User: What chemical problem does a nanobody face at this site on the HTH domain-containing protein from Fibrobacter?

Expert: The site spans helices and flexible loops, with greasy side chains lying among charged ones. A binder has to cover the former without stranding the latter away from water or a partner. All structures and outcomes here come from computation, not experiment.

User: Here are the sequences, numbered sequentially rather than by an antibody scheme.

Target: MSQQNVTVKIGERQKLILNIVKENPNILQTELAERLEVRRETIYRDMKKLVDAGILSRSDSDKKCTWKVVEKF

Starting nanobody: QVQLVESGGGLVQAGGSLRLSCAASGRTDSILRMGWFRQAPGKEREIVGAILGIIDSTYYADSVRGRVTISRDYAQNTVYLQMNSLKPEDTAVYYCAAEVMSDGDLVSRADNPIYWGQGTQVTVSS

Co-folded model of the target and the binder:
């Protein structure tokens, strides 16, 4: 039996997060949650998964939270 | 397993253009990234550029930035490297590479396997 709707929706939110982060690398997770109409905890978990997978990285070296989409191997 | 086959290499004069192709087969739905590397004689293999498949986001090395474009054809699982304004220093064997997710899930570790094509020769004459 196919699980089409649930899997597609989860993947789509992660794609949206990545696209938004590319446009606004300093976006706050609360702003992401507002834009995507989900709880802040959901954004936290999504972004943690992306970081663990090596797709997204975070830098605090400038006292700023800066997100970077990692295309490079 | 993923298999990668490059094509489109050849001899071109400086200032010219070439388009390289990389056709992927096998477990292509598990490919996270694809990209291009090159190796000139006596030098180490270096990245040329890469594409993150989820959002089609691209990276280009400084040495080629502004002169190359990576694109893809979802229907044929093919990635292209369009190279323009070629210079003799671009002469190299060009390799396609794919990073594959280990379990089909988003991987919790950064040790996904990387598969390589056989390489295609690009020679730029002055």
């Amino acid at each position: 039996m196919s699980q089409q709707n649930v899997t597609v929706k989860i993947g789509e939110r992660q794609k949206l997060i990545l696209n938004i982060v590319k446009e606004n690398p300093n976006i706050l997770q609360t702003e992401l949650a507002e834009r995507l109409e989900v709880r802040r905890e959901t954004i936290y978990r999504d972004m943690k998964k992306l970081v663990d997978a090596g797709i997204l990285s975070r830098s605090d070296s400038d006292k700023k939270c800066t997100w970077k989409v990692v295309e490079k191997f | 397993q993923v298999q990668l086959v490059e094509s489109g290499g050849g001899l071109v004069q400086a200032g010219g253009s070439l388009r390289l192709s990389c056709a992927a087969s096998g477990r292509t739905d598990s490919i996270l990234r694809m990209g291009w590397f090159r190796q000139a004689p006596g030098k180490e293999r270096e990245i040329v550029g890469a594409i993150l498949g989820i959002i089609d986001s691209t990276y280009y090395a400084d040495s080629v930035r502004g002169r190359v474009t990576i694109s893809r054809d979802y229907a044929q699982n093919t990635v292209y490297l369009q190279m323009n304004s070629l210079k003799p220093e671009d002469t190299a064997v060009y390799y396609c590479a794919a990073e594959v997710m280990s379990d089909g899930d988003l991987v919790s570790r950064a040790d996904n396997p990387i598969y390589w094509g056989q390489g295609t020769q690009v020679t730029v004459s002055s």

What does S57T in the binder's CDR2 do?

Expert: S57 lies against the target's K22 and E71 and hydrogen-bonds to both. Predicted affinity falls, so the starting sequence remains the working design. Threonine keeps the E71 bond but loses the one to K22, perhaps because its methyl group turns the hydroxyl.

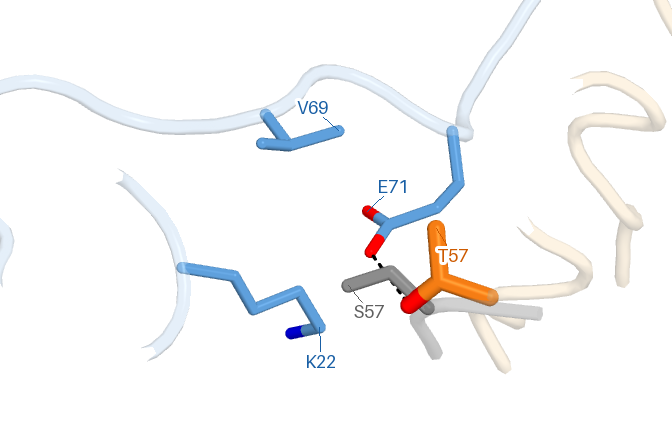
S57T near the target's K22, V69 and E71, with the old side chain gray, the new one orange and target residues blue. Each close-up shows one of several predicted models, with close polar atoms joined by dashes; the text counts only contacts that most of the models share.

User: What about L32F/I54Y?

Expert: L32 in CDR1 meets the target's I55, and I54 in CDR2 meets its L18. This variant is a far poorer predicted binder. F32 keeps its partner and Y54 also reaches the target's I10 and I55, but the binder's R33 trades a backbone hydrogen bond at target G54 for one at K72. The two rings may crowd the site.

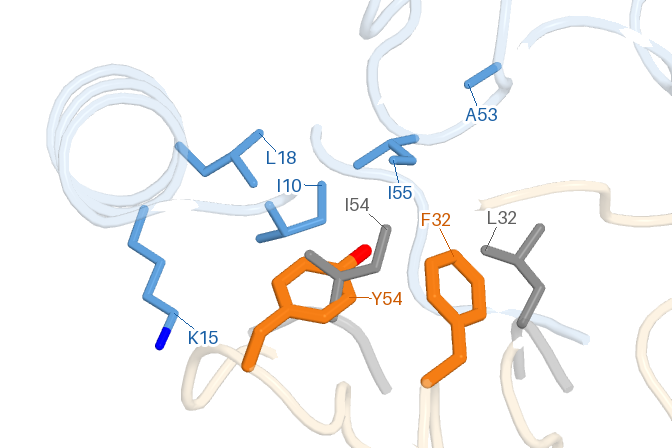
L32F/I54Y with the target's I10, L18 and I55.

User: And T58G/I114T?

Expert: T58 only grazes the target's E71, while I114 in CDR3 rests against its F73. The pair scores below the working design. G58 stays peripheral and T114 nearly lets go of F73. Lost nonpolar cover on that ring could be responsible, as could a looser backbone at glycine.

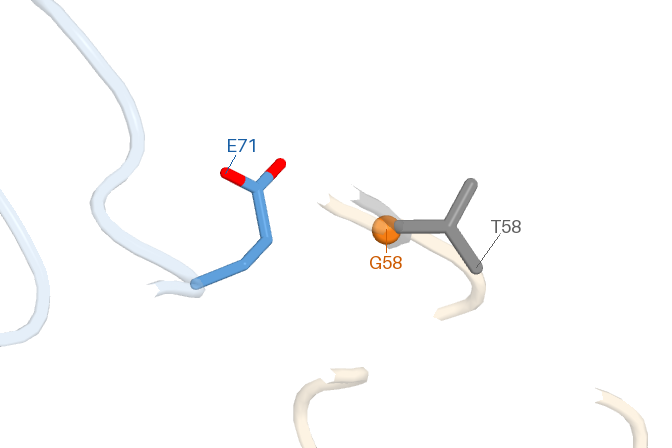
T58G beside the target's E71.

User: How does L32F/V107T fare?

Expert: L32 contacts the target's I55, and V107 brushes its D52 and A53. The variant is predicted to bind more weakly. F32 still meets I55, and T107 skims only D52. Such small contact changes leave the cause unclear.

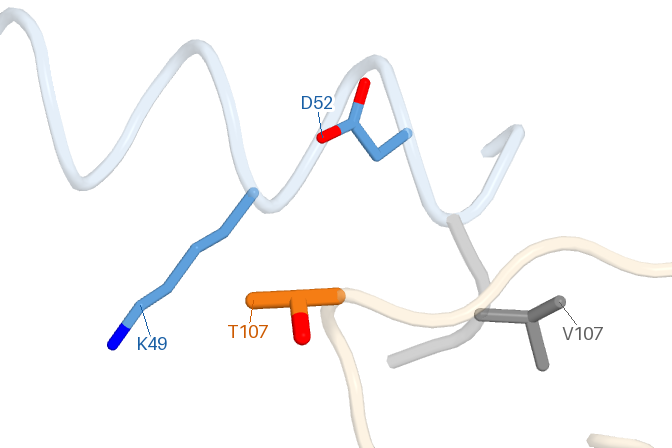
V107T near the target's K49 and D52, with the old binder overlaid on the new pose.

User: What happens with G53L/R109K?

Expert: G53 has no lasting target contact, and R109 just reaches the target's D52. Predicted affinity rises, and this becomes the working design. L53 settles against the target's T7, while K109 forms a backbone-to-backbone hydrogen bond with D52 and lies along G54 and F73. The binder's M101 also gains target V8. Both loops seem better seated, though this variant cannot divide the credit.

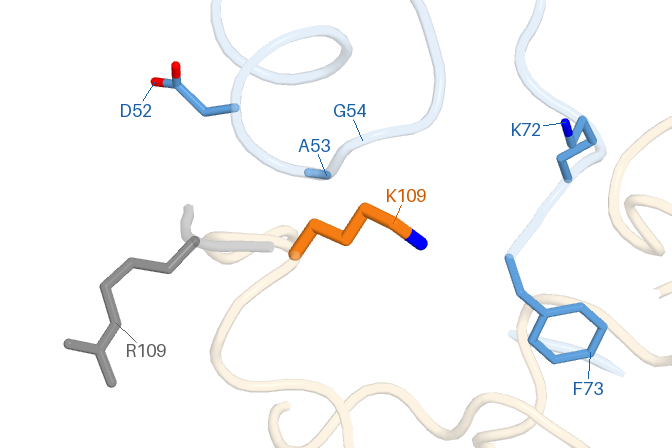
R109K with the target's D52, G54 and F73, the old binder overlaid on the new pose.

User: What does D29T/T58Y do from there?

Expert: D29 shares a backbone hydrogen bond with the target's V8, and T58 is at the fringe of its E71. Predicted affinity is essentially unchanged, so neither mutation is kept. T29 loses the bond and only skims the target's N5, T7 and V8, while Y58 stays marginal. That bond appears dispensable.

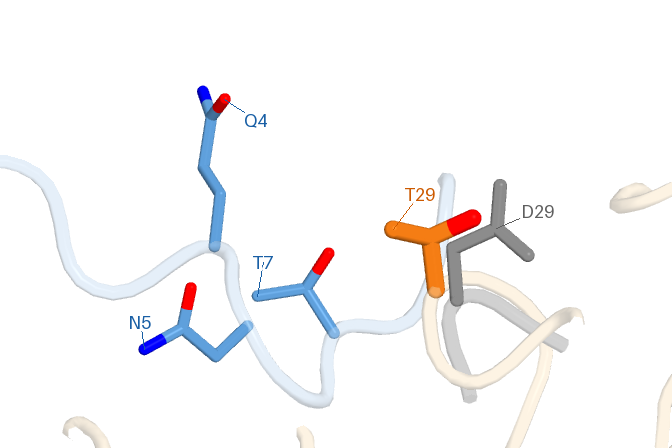
D29T near the target's Q4, N5 and T7.

User: And L32W/S57F?

Expert: L32 sits against the target's I55, and S57 bonds to its K22 and E71. By the model, this variant is much less likely to bind. W32 adds target V8 and F57 adds V69, but phenylalanine cannot make serine's bonds. The binder's R33 also loses its backbone bonds to target G54, V70 and E71. Extra bulk apparently comes at the expense of polar pairing.

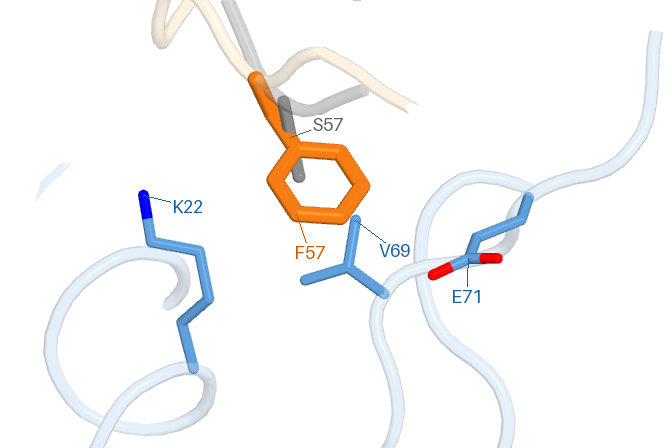
S57F among the target's K22, V69 and E71.

User: What about T58N alone?

Expert: T58 hardly reaches the target's E71. The variant scores level with the working design and is not adopted. Asparagine is just as remote, suggesting that this side chain contributes little.

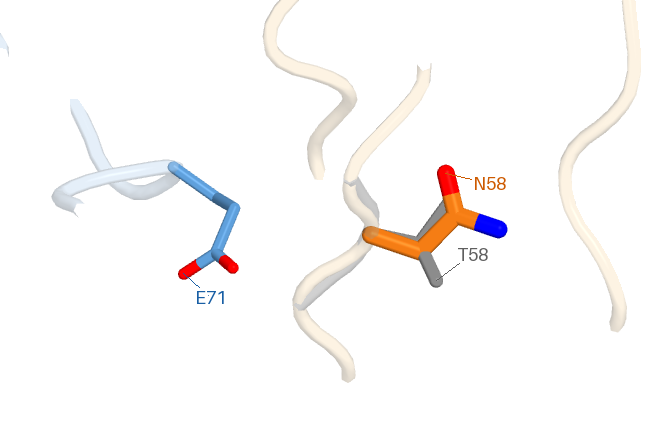
T58N beside the target's E71.

User: What does L53A do?

Expert: L53 leans on the target's T7. With alanine, predicted affinity falls. That contact disappears, as do those of the binder's R33 with target E71 and M101 with V8. Since K109 is still present, leucine probably supplies part of the G53L/R109K gain.

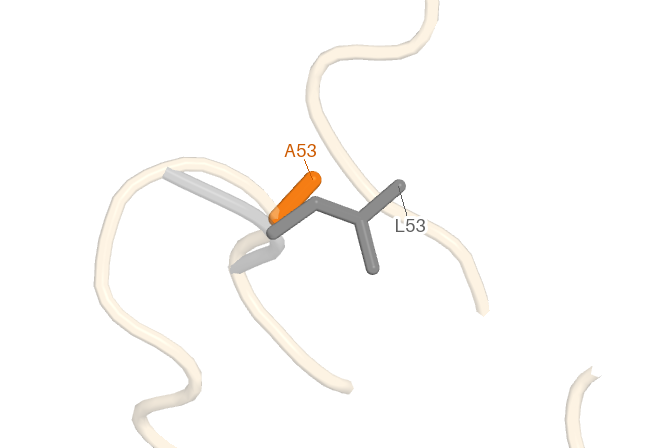
L53A with the old binder overlaid on the new pose and no target residue close enough to draw.

User: And D29V?

Expert: D29 pairs through its backbone with the target's V8. Predicted binding stays about the same, and aspartate is retained. Valine bonds to the backbone of target V6 instead, and a main-chain bond presumably demands little of the side chain.

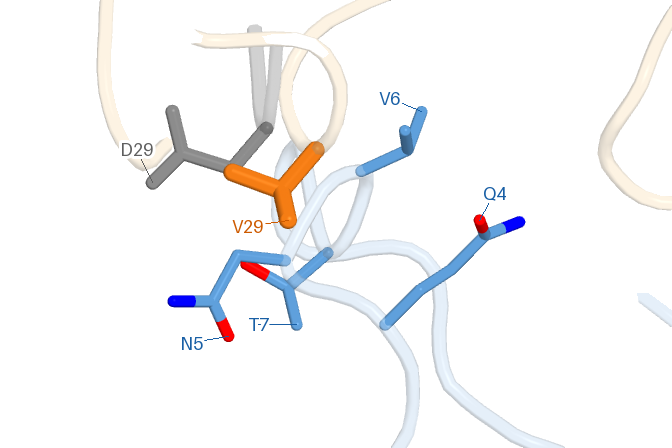
D29V alongside the target's N5, V6 and T7.

User: How about A110S?

Expert: A110 in CDR3 makes no consistent target contact. The variant scores about the same and is set aside. Serine finds no partner either, which likely explains the indifference.

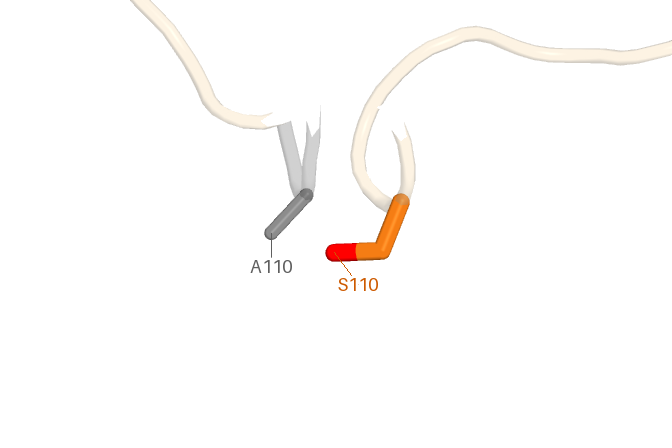
A110S, with no target residue close enough to draw.

User: What comes of R33H/V107N?

Expert: R33 bonds to the target backbone at G54, V70 and E71 and lies against F73, while V107 brushes target D52 and A53. This is a poorer predicted binder. H33 bonds to V70 and K72 instead, N107 stays peripheral, and the binder's S57 loses target E71. Histidine may be too short to bridge to G54, although V107N could contribute.

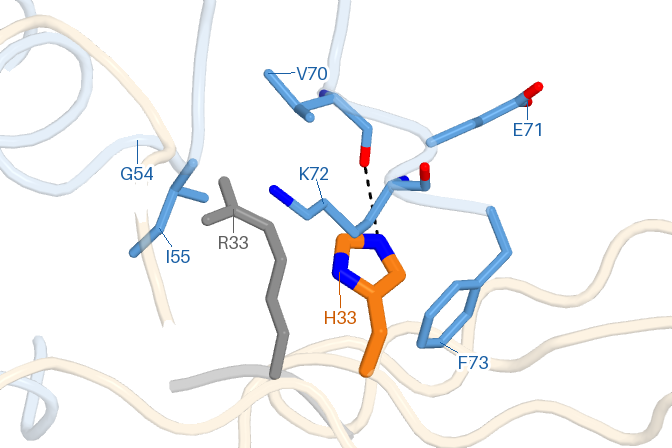
R33H with the target's G54, V70, E71, K72 and F73.

User: And R33W/N112M?

Expert: R33 links the target's G54 to its C-terminal tail, and N112 grazes its A53. Predicted affinity falls steeply. No reliable binding arrangement emerges, so new contacts cannot be read. Tryptophan plausibly cannot replace arginine's flexible hydrogen bonding, but the mutations are not separated.

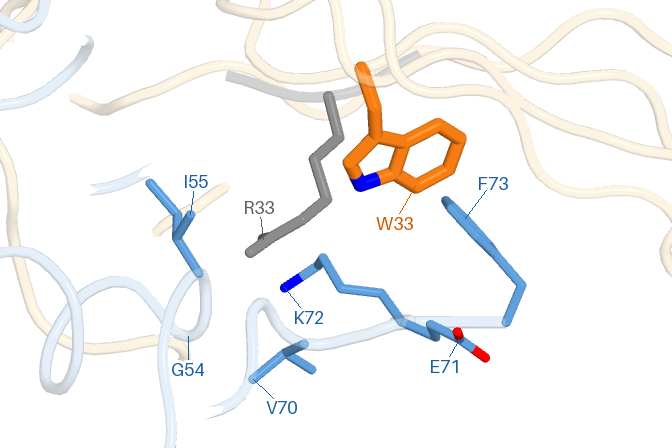
R33W with the target's G54, V70, E71 and F73.

User: What about L53V?

Expert: L53 contacts the target's T7. Valine scores on a par with it, and leucine stays. V53 has no steady target contact, so touching T7 cannot be the whole story. Nonpolar bulk beyond alanine's may help shape CDR2.

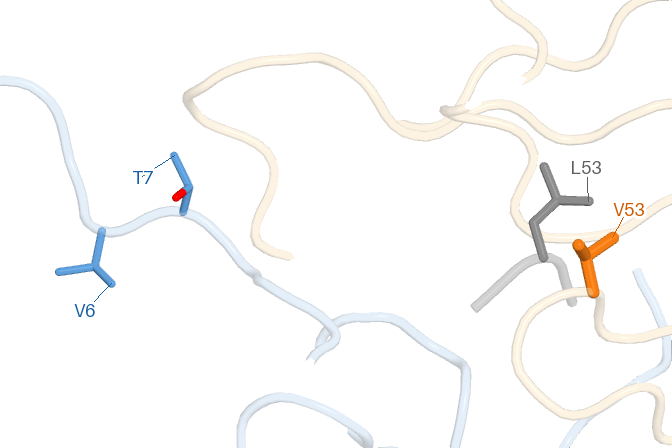
L53V near the target's V6 and T7.

User: How does I54R/S57D fare?

Expert: I54 nestles among the target's I10, L18 and I55, and S57 bonds to its K22 and E71. The variant is predicted to bind far more weakly, and the model cannot place it with confidence. Arginine would bring charge into a greasy patch, and aspartate could repel E71. Either might be enough.

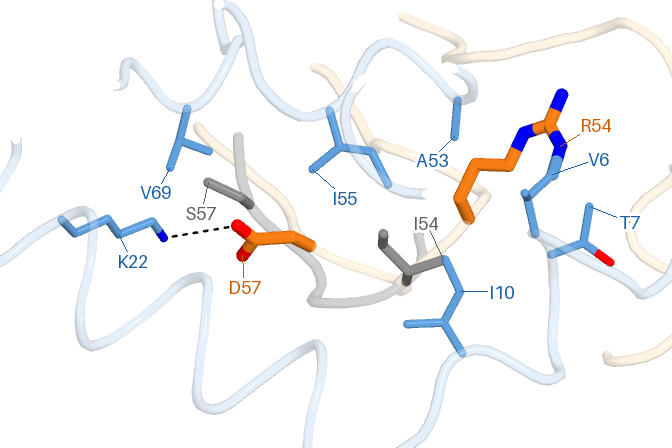
I54R/S57D with the target's I10, K22, I55 and V69.

User: And N112K?

Expert: N112 in CDR3 makes only glancing contact with the target's A53. The variant is predicted to bind more tightly and becomes the working design. Lysine also just grazes A53. Elsewhere, the binder's I54 gains target T7, and R33 loses its backbone bond to target E71. These contacts do not clearly explain the gain.

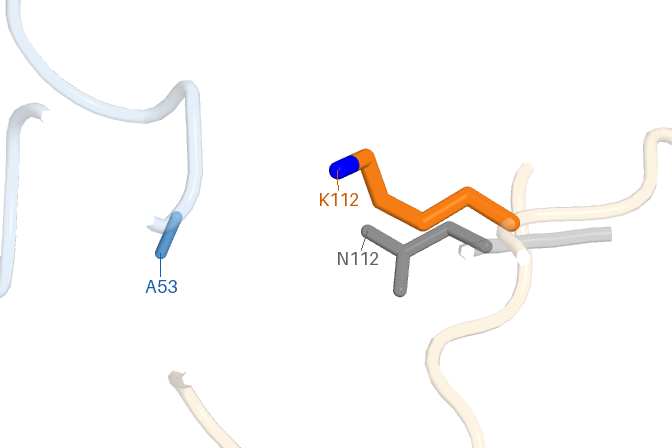
N112K beside the target's A53.

User: What does L53Q do?

Expert: L53 rests against the target's T7. Glutamine scores below it, despite keeping that contact and adding a hydrogen bond to the target's V6 backbone. Taken with alanine and valine, this suggests the position needs both some size and nonpolar character.

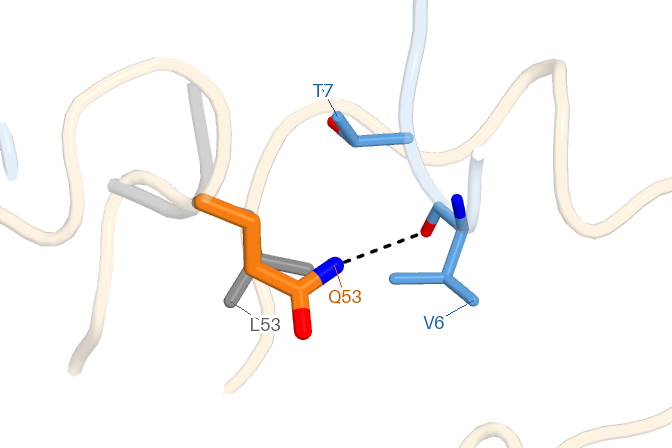
L53Q near the target's V6 and T7.

User: What about R33Y/L106I?

Expert: R33 now bonds to the target backbone at G54 and V70, and L106 contacts target I10. Predicted affinity falls sharply, and the binder shifts position. Y33 keeps only the V70 bond, I106 moves to the target's I55, and the binder's I31 and L53 lose target T7. Losing arginine's bridge may let the nanobody slide, though L106I could share the blame.

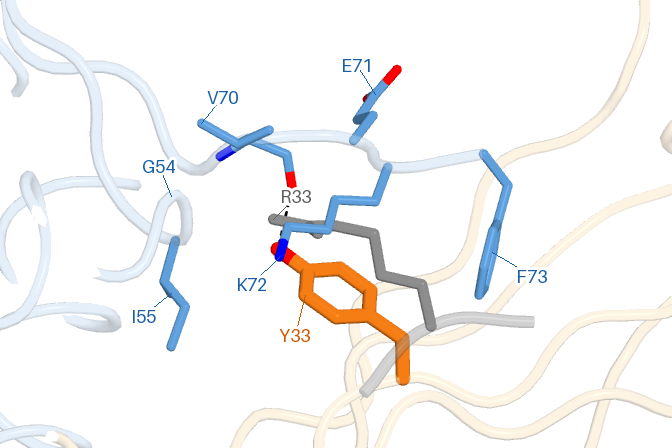
R33Y with the target's G54, V70, K72 and F73.

User: And G104D?

Expert: G104 in CDR3 lightly touches the target's V8. The variant is a poorer predicted binder. Aspartate finds no stable partner, and the binder's I31 and I54 both lose target T7. Glycine may permit a loop shape that aspartate disturbs.

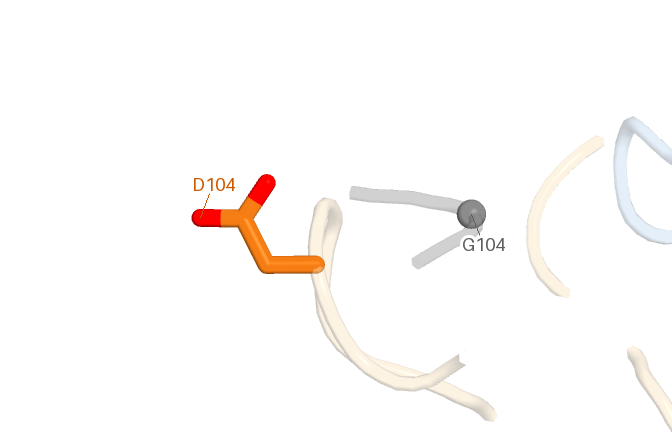
G104D with the old binder overlaid on the new pose and no target residue close enough to draw.

User: Which design comes out best overall?

Expert: The one carrying G53L/R109K/N112K. It is a far better predicted binder than the start, with a confidently modelled interface.

Final sequence: QVQLVESGGGLVQAGGSLRLSCAASGRTDSILRMGWFRQAPGKEREIVGAILLIIDSTYYADSVRGRVTISRDYAQNTVYLQMNSLKPEDTAVYYCAAEVMSDGDLVSKADKPIYWGQGTQVTVSS

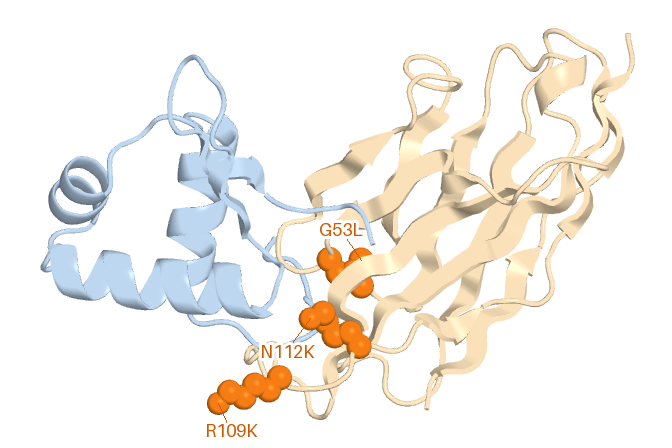
The final complex, with the target pale blue, the binder pale orange and side chains that differ from the start as orange spheres.

User: So what does this target want from a binder?

Expert: The predictions favor arginine at binder position 33, bonding to the target backbone at G54 and V70, and a small serine at 57, bridging target K22 and E71. Every replacement of R33 scores lower, although each comes with a second mutation.

They also favor aliphatic side chains over the target's V8, I10, L18 and I55, supplied by the binder's L32, I54, I55, M101 and L106. The target's F73 is enclosed by the binder's R33, F37, A50, A97, E99 and I114. Position 53 does best with leucine or valine, and 104 prefers glycine to aspartate. Lysine is favored at 112, for unclear reasons, and accompanies a gain at 109. Positions 29, 58 and 110 look fairly tolerant.

The variants argue against rings at binder positions 32, 33, 54 and 57, and against charge at 54 or 57, though that evidence comes from paired mutations. Added contacts alone do not raise predicted affinity here, especially when they displace the hydrogen bonds of R33 and S57.